The binder, a nanobody, covers a largely aromatic patch of bacterial 8-oxo-dGTP diphosphatase, formed by strands, neighboring loops and the edge of a helix.

Target: MKHYEVVAAVFTDEQDRIYCARRKNDGELASKWEFPGGKIEAGETSEEALIREIKEELSADIEVLDYITTVNHQYTSFKLTMHAYYTKIKKGNLVLSEHTGEKWLKRKDLMTLDWAPADIPIVEILMKNMG

Starting binder: QLQLVETGGGLVKPGGSLRLSCVVSGFSLRYYPMAWVRQAPGKELEWVSTIAQFIDDTYYEDSVRGRFTISTDNAKNTLYLQMSSLKPEDTAVYYCAREYPSYSDEGGTFDPWGQGTQVTVSS

In silico complex, binder last:
Amino acid sequence: MKHYEVVAAVFTDEQDRIYCARRKNDGELASKWEFPGGKIEAGETSEEALIREIKEELSADIEVLDYITTVNHQYTSFKLTMHAYYTKIKKGNLVLSEHTGEKWLKRKDLMTLDWAPADIPIVEILMKNMG
Amino acid sequence: QLQLVETGGGLVKPGGSLRLSCVVSGFSLRYYPMAWVRQAPGKELEWVSTIAQFIDDTYYEDSVRGRFTISTDNAKNTLYLQMSSLKPEDTAVYYCAREYPSYSDEGGTFDPWGQGTQVTVSS
């Protein structure tokens, strides 16, 4: 059984708002919201994957902070593991190259967005942990 | 409100080709693993193929690998199964289904299902 590992970056600001991004839509249906991130490639740590993915997607240099959670999604043909970390920007500003929208939301408001299903367990933990 | 509708089945001679379509309404298929599952007369359900776009991968049951191709058109919210080199043993009702994960060590579950489309491979 194949096992895919992905990482998710959770950016916070000084008001403890959470960065939310929406991927570009390639049809008439609205895209769902997600945390930035992607697959861990062979030979990478979670931190290395986060740094690489955020540079590629958002053109920012980041520092990886505290671990948040790991979510294991078990499907019939494969397993998907998502590791989430708090992150902050070291250099630059977040620049959308793969996404059409962004929002900074308070934790209590996160569920006003229509999230990608795989990200929902992370959203729930963030709302529960009023950091 | 959630609906999966399969079309494209029919009668075809051995060695022939068919393309099945599954039009999805009520949810965006790109965010879930989507599967084709078939049931031959008098047999149990047999998984055929899955596409999981969010990890960029596809999966095939061994007997169809190299002959069937699963794909999607996100703009039309439609799942496809291109079948070639069809054999009599491919005769079945073909269903499309959405997969949800399990958060234990059990496999995922399929919900919802389509009503199915009949494929018959016969001389």

Numbering runs sequentially along each chain, not by an antibody scheme, and every change is made in the binder. All structures and outcomes here come from computation, not experiment.

Is Y31A expected to enhance or reduce affinity? In CDR1, Y31 lies against target K32, A116 and P117 and hydrogen-bonds to the K32 backbone.

Prediction: Reduce it greatly. No reliable pose emerges, probably because alanine supplies neither the ring's packing nor the hydroxyl's bond. The starting binder remains the current lead.

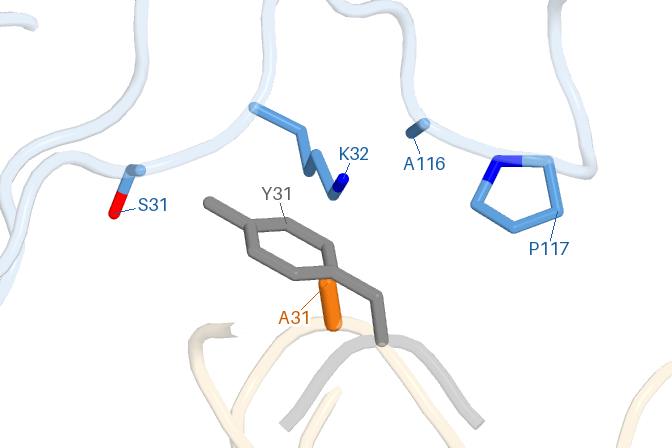
Y31A beside target S31, K32, A116 and P117, with the old side chain gray, the new orange and target residues blue. The close-ups each come from a single predicted structure, whose polar contacts are dashed; the description keeps to bonds found in a majority of the models.

Is the I55V+S102I variant predicted to be a stronger or weaker binder than the current lead? In CDR2, I55 contacts target Y4, F78 and L80, and its backbone hydrogen-bonds to K39. In CDR3, S102 pairs backbone to backbone with target Q74.

Prediction: Weaker. The binder cannot be placed with confidence, so contacts offer no explanation, and neither change can be singled out.

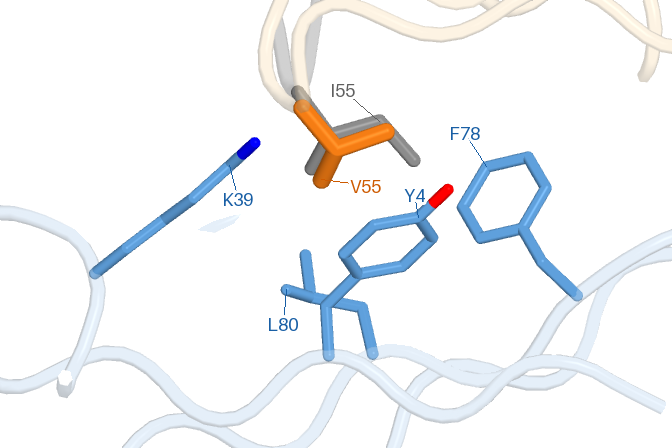
I55V with target Y4, K39, F78 and L80.

Does Y59F weaken or strengthen the binder's modelled grip? In CDR2, Y59 rests on target K2, S77 and F78 and hydrogen-bonds to Y4.

Prediction: Strengthens it, and Y59F is carried forward. Phenylalanine keeps the same neighbors and packs against target Y4 instead of bonding to it. The hydroxyl may have cost more to bury than its bond repaid.

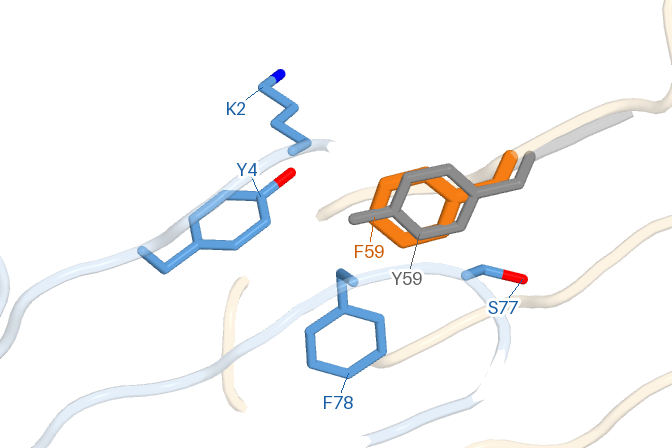
Y59F with target K2, Y4, S77 and F78.

Is D56W expected to raise or lower affinity? D56, in CDR2, only grazes target K39.

Prediction: Neither, so it is not kept. Tryptophan lies against target K39, but added contact at this spot apparently brings little.

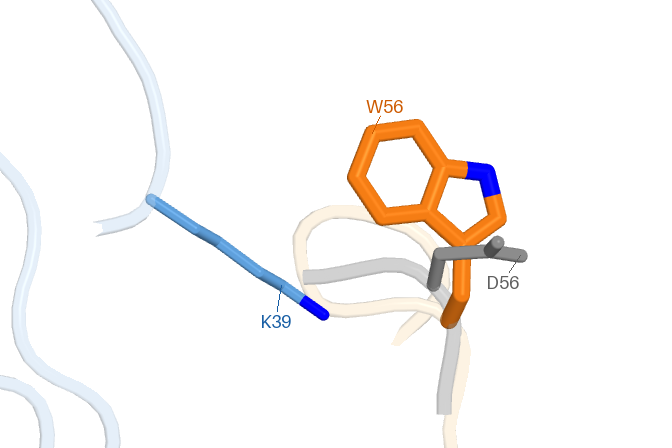
D56W beside target K39.

Is Y32L+I55V predicted to bind more or less tightly than the current lead? In CDR1, Y32 touches target P117. I55 contacts target Y4 and F78, with its backbone bond to K39.

Prediction: More tightly, and both changes are kept. The smaller residues preserve those contacts, while binder S28 gains a hydrogen bond to target E28 and binder R30 settles against target N25 and E28. CDR1 may sit better, though the credit cannot be divided.

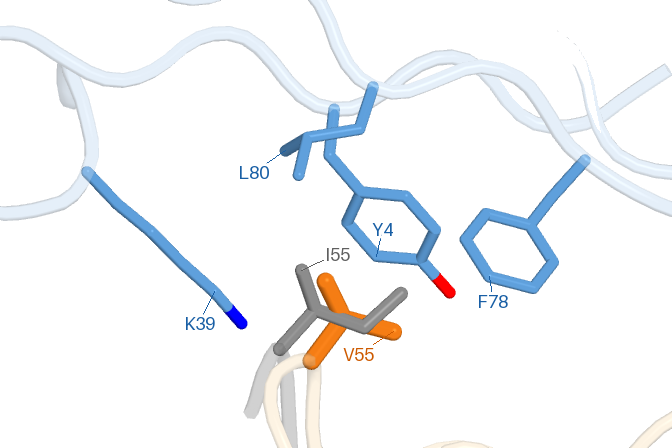
I55V with target Y4, K39, F78 and L80.

Is Y103A expected to enhance or reduce affinity? In CDR3, Y103 covers target V71, N72, H73 and P121 and hydrogen-bonds to H73.

Prediction: Reduce it. Alanine just brushes target N72, and several CDR1 contacts also disappear. A methyl group is probably too short to span strand and helix as the ring does.

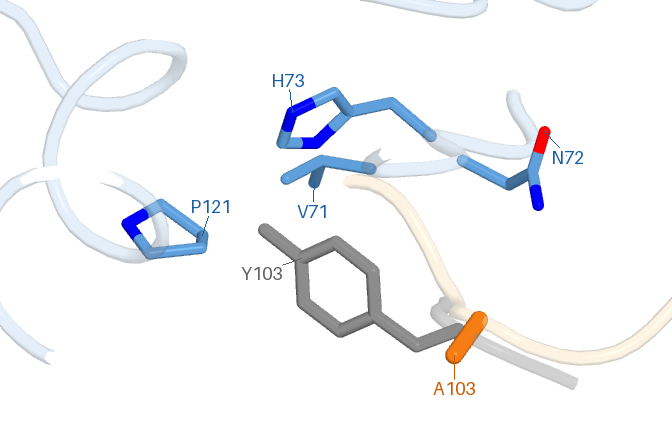
Y103A with target V71, N72, H73 and P121.

Is F59Y+Y100W+S102I predicted to be a stronger or weaker binder than the current lead? F59 contacts target K2, Y4, S77 and F78. In CDR3, Y100 skims target Y75, and S102 shares a backbone bond with target Q74.

Prediction: Much weaker, with no dependable pose. Restoring the hydroxyl at binder position 59 plausibly contributes, but the two bulkier CDR3 residues may also matter.

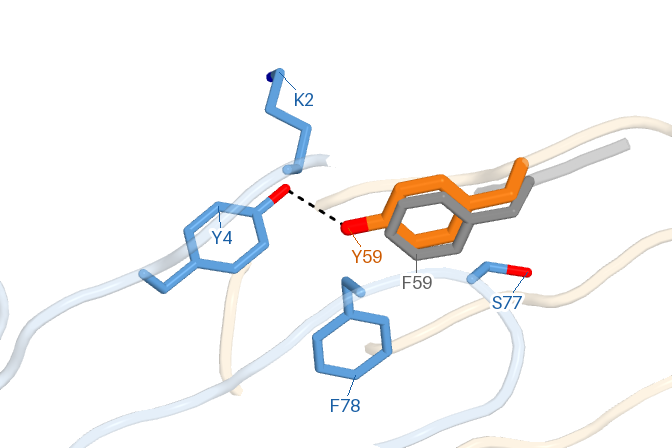
F59Y with target K2, Y4, S77 and F78.

Would L32Y+F59Y loosen or tighten the modelled grip? L32 touches target P117, and F59 sits among target K2, Y4, S77 and F78.

Prediction: Loosen it greatly. Y32 still meets target P117, while Y59 regains its bond to target Y4 but leaves K2. CDR1 loses contacts with target N25, D26 and E28. Only I55V now separates this variant from the start, suggesting that valine alone does not account for the progress.

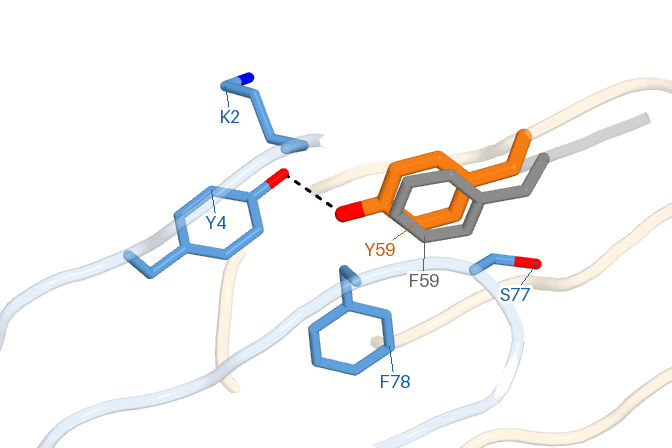
F59Y among target K2, Y4, S77 and F78.

Is F110N expected to raise or lower affinity? F110, in CDR3, makes only glancing contact with target T76.

Prediction: Lower it sharply. Asparagine finds no stable partner, CDR1 loses contacts, and binder R30 comes near the like-charged target R23. The small direct contact hardly explains this; phenylalanine may support the binder's own loop shape.

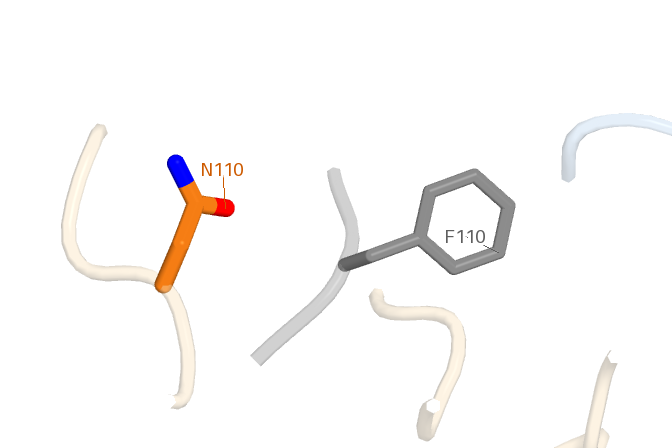
F110N, with the old binder overlaid on the new pose and no target residue near enough to draw.

Is F54I+F59Y+Y103N predicted to bind more or less tightly than the current lead? In CDR2, F54 contacts target Y75, F78 and L80. F59 meets target K2, Y4, S77 and F78, while Y103 covers target V71, N72, H73 and P121.

Prediction: Far less tightly. I54 scarcely reaches target L80, N103 only grazes target N72, and Y59 bonds to target Y4 but leaves K2. Earlier variants suggest that the changes at 59 and 103 both hurt; the share of F54I is unclear.

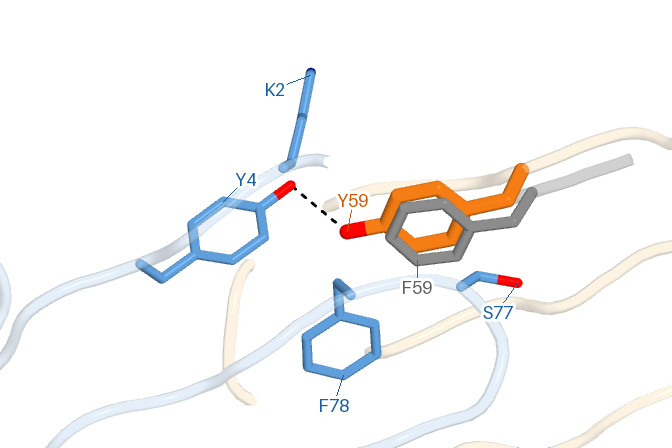
F59Y beside target K2, Y4, S77 and F78.

Does F54I+F59L+G107P weaken or strengthen the computed grip? F54 lies against target Y75, F78 and L80, and F59 against target K2, Y4, S77 and F78. In CDR3, G107 skims target Q74, Y75 and T76.

Prediction: Strengthens it, and all three changes join the current lead. I54 retains target L80, L59 retains target K2, S77 and F78, and P107 brushes target Q74 and T76. The thinner contacts do not explain the gain. Proline might stiffen CDR3, but its effect is not isolated.

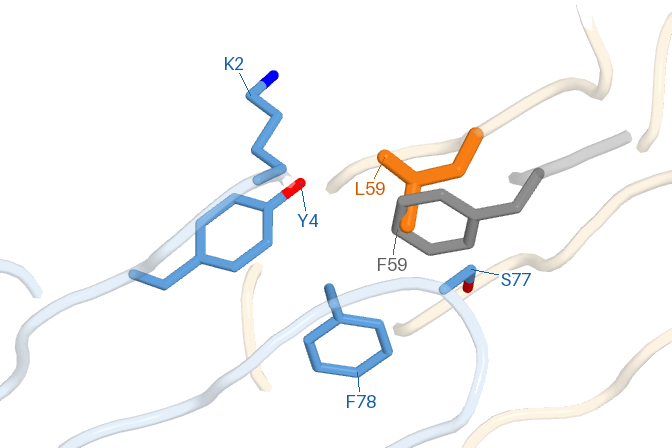
F59L with target K2, Y4, S77 and F78.

Is R30G+P101A expected to enhance or reduce affinity? In CDR1, R30 forms a salt bridge with target D26. In CDR3, P101 rests on target H73 and Y75.

Prediction: Reduce it greatly. The G30 backbone bonds to target R23 and A101 keeps proline's partners, but the salt bridge is gone and binder E99 loses contacts with target T76. Lost charge pairing and floppier loops are both plausible causes.

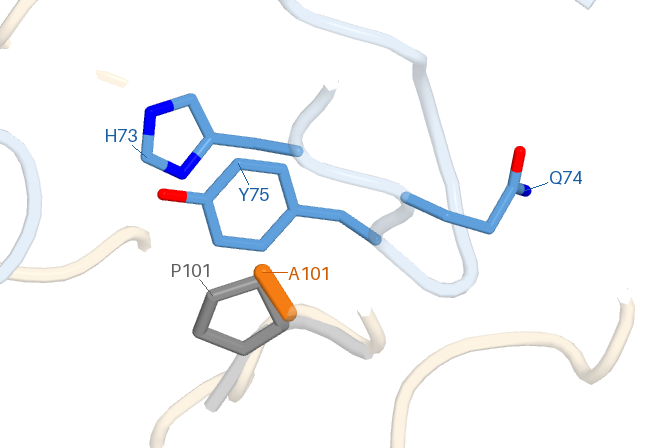
P101A with target H73, Q74 and Y75.

Is R30N+S102Y predicted to be a stronger or weaker binder than the current lead? R30 pairs with the charge of target D26, and S102 with the backbone of target Q74.

Prediction: Much weaker. Y102 preserves the backbone bond, whereas N30 merely grazes target R23 and K24. Losing the salt bridge is again a likely cause, although the bulk of Y102 could contribute.

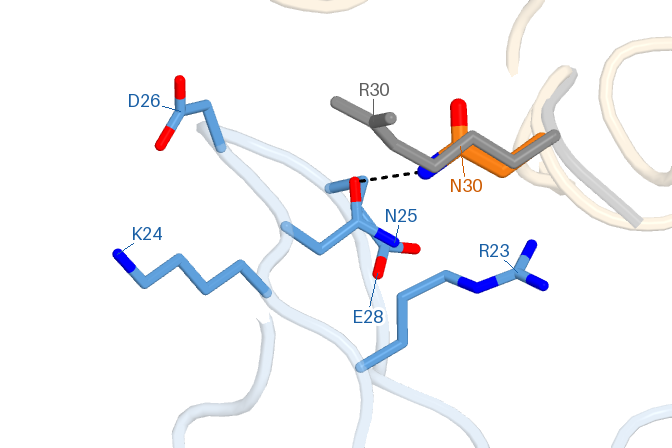
R30N with target R23, K24, N25, D26 and E28.

Would I54F+V55I+Y100Q loosen or tighten the modelled grip? I54 touches target L80, V55 meets target Y4 and L80 and bonds through its backbone to K39, and Y100 skims target Y75.

Prediction: Neither, and the current lead stays. F54 adds target Y75, I55 adds target F78, and Q100 brushes target Q74 and Y75. This patch seems to accept hydrophobic side chains of several sizes.

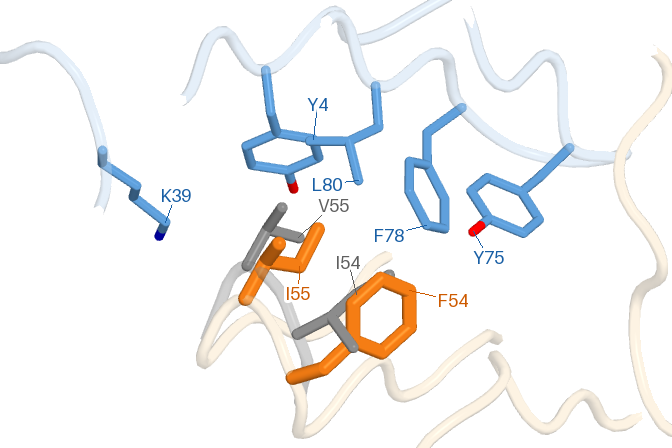
V55I and I54F with target Y4, K39, Y75, F78 and L80.

Is L32V+Y103G expected to raise or lower affinity? L32 rests on target P117. Y103 covers target V71, H73 and P121 and hydrogen-bonds to H73.

Prediction: Lower it. V32 hardly reaches target P117, and G103 only grazes target N72. As with Y103A, removing the ring probably hurts, and the shorter valine may add to the loss.

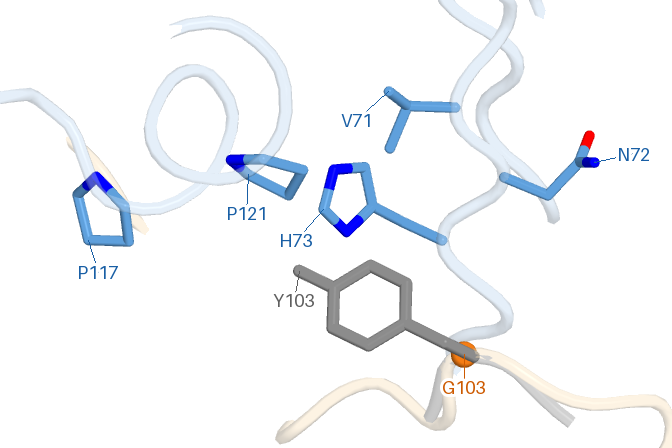
Y103G with target V71, N72, H73, P117 and P121.

Is L32Y+L59Y+E106S predicted to bind more or less tightly than the current lead? L32 contacts target P117, L59 contacts target K2, S77 and F78, and E106, in CDR3, brushes target Q74.

Prediction: Far less tightly. Y32 and S106 keep the same partners, while Y59 bonds to target Y4 and leaves K2. Binder I54 shifts off target L80, and framework W47 loses target S77. Tyrosine at 59 is again a suspect, though the other changes may share the blame.

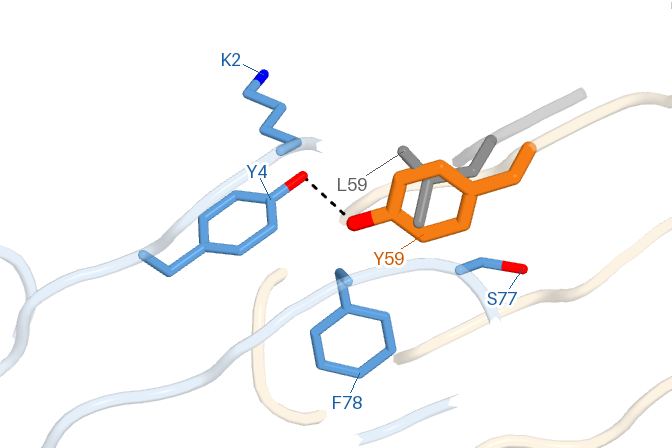
L59Y with target K2, Y4, S77 and F78.

The best design overall carries Y32L+F54I+I55V+Y59L+G107P. It is predicted to bind far better than the start, with a confidently modelled interface.

Final binder: QLQLVETGGGLVKPGGSLRLSCVVSGFSLRYLPMAWVRQAPGKELEWVSTIAQIVDDTLYEDSVRGRFTISTDNAKNTLYLQMSSLKPEDTAVYYCAREYPSYSDEPGTFDPWGQGTQVTVSS

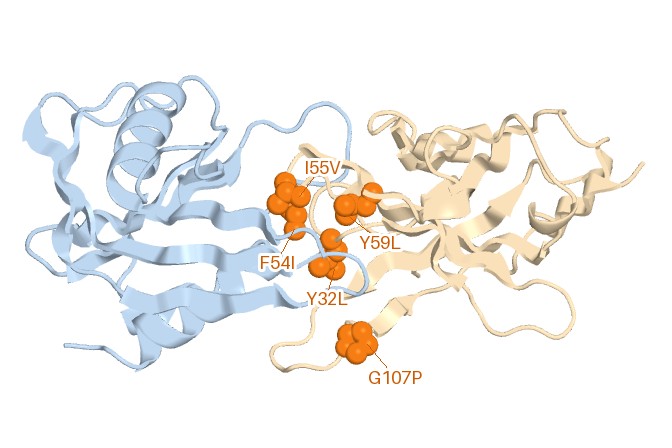
The final complex, with the target pale blue, the binder pale orange and side chains that differ from the start as orange spheres.

The predictions favor a binder that combines hydrophobic packing with a few polar anchors. In CDR1, they favor arginine at 30 for target D26, tyrosine at 31 for target K32, A116 and P117, and leucine at 32. In CDR3, they favor tyrosine at 103 over target V71, H73 and P121, while binder E99, P101 and the S102 backbone line the target from H73 to T76. In CDR2, nonpolar side chains at 54, 55 and 59 suit the surface around target Y4, F78 and L80, and aliphatic ones suffice. Binder D57 adds a salt bridge to target K2, though its importance is untested.

The predictions argue against a tyrosine hydroxyl at binder position 59, against trimming the rings at 31 or 103 and, less certainly, against giving up R30. They also favor keeping binder F110 despite its slight contact, while extra bulk at 56 earns no expected gain.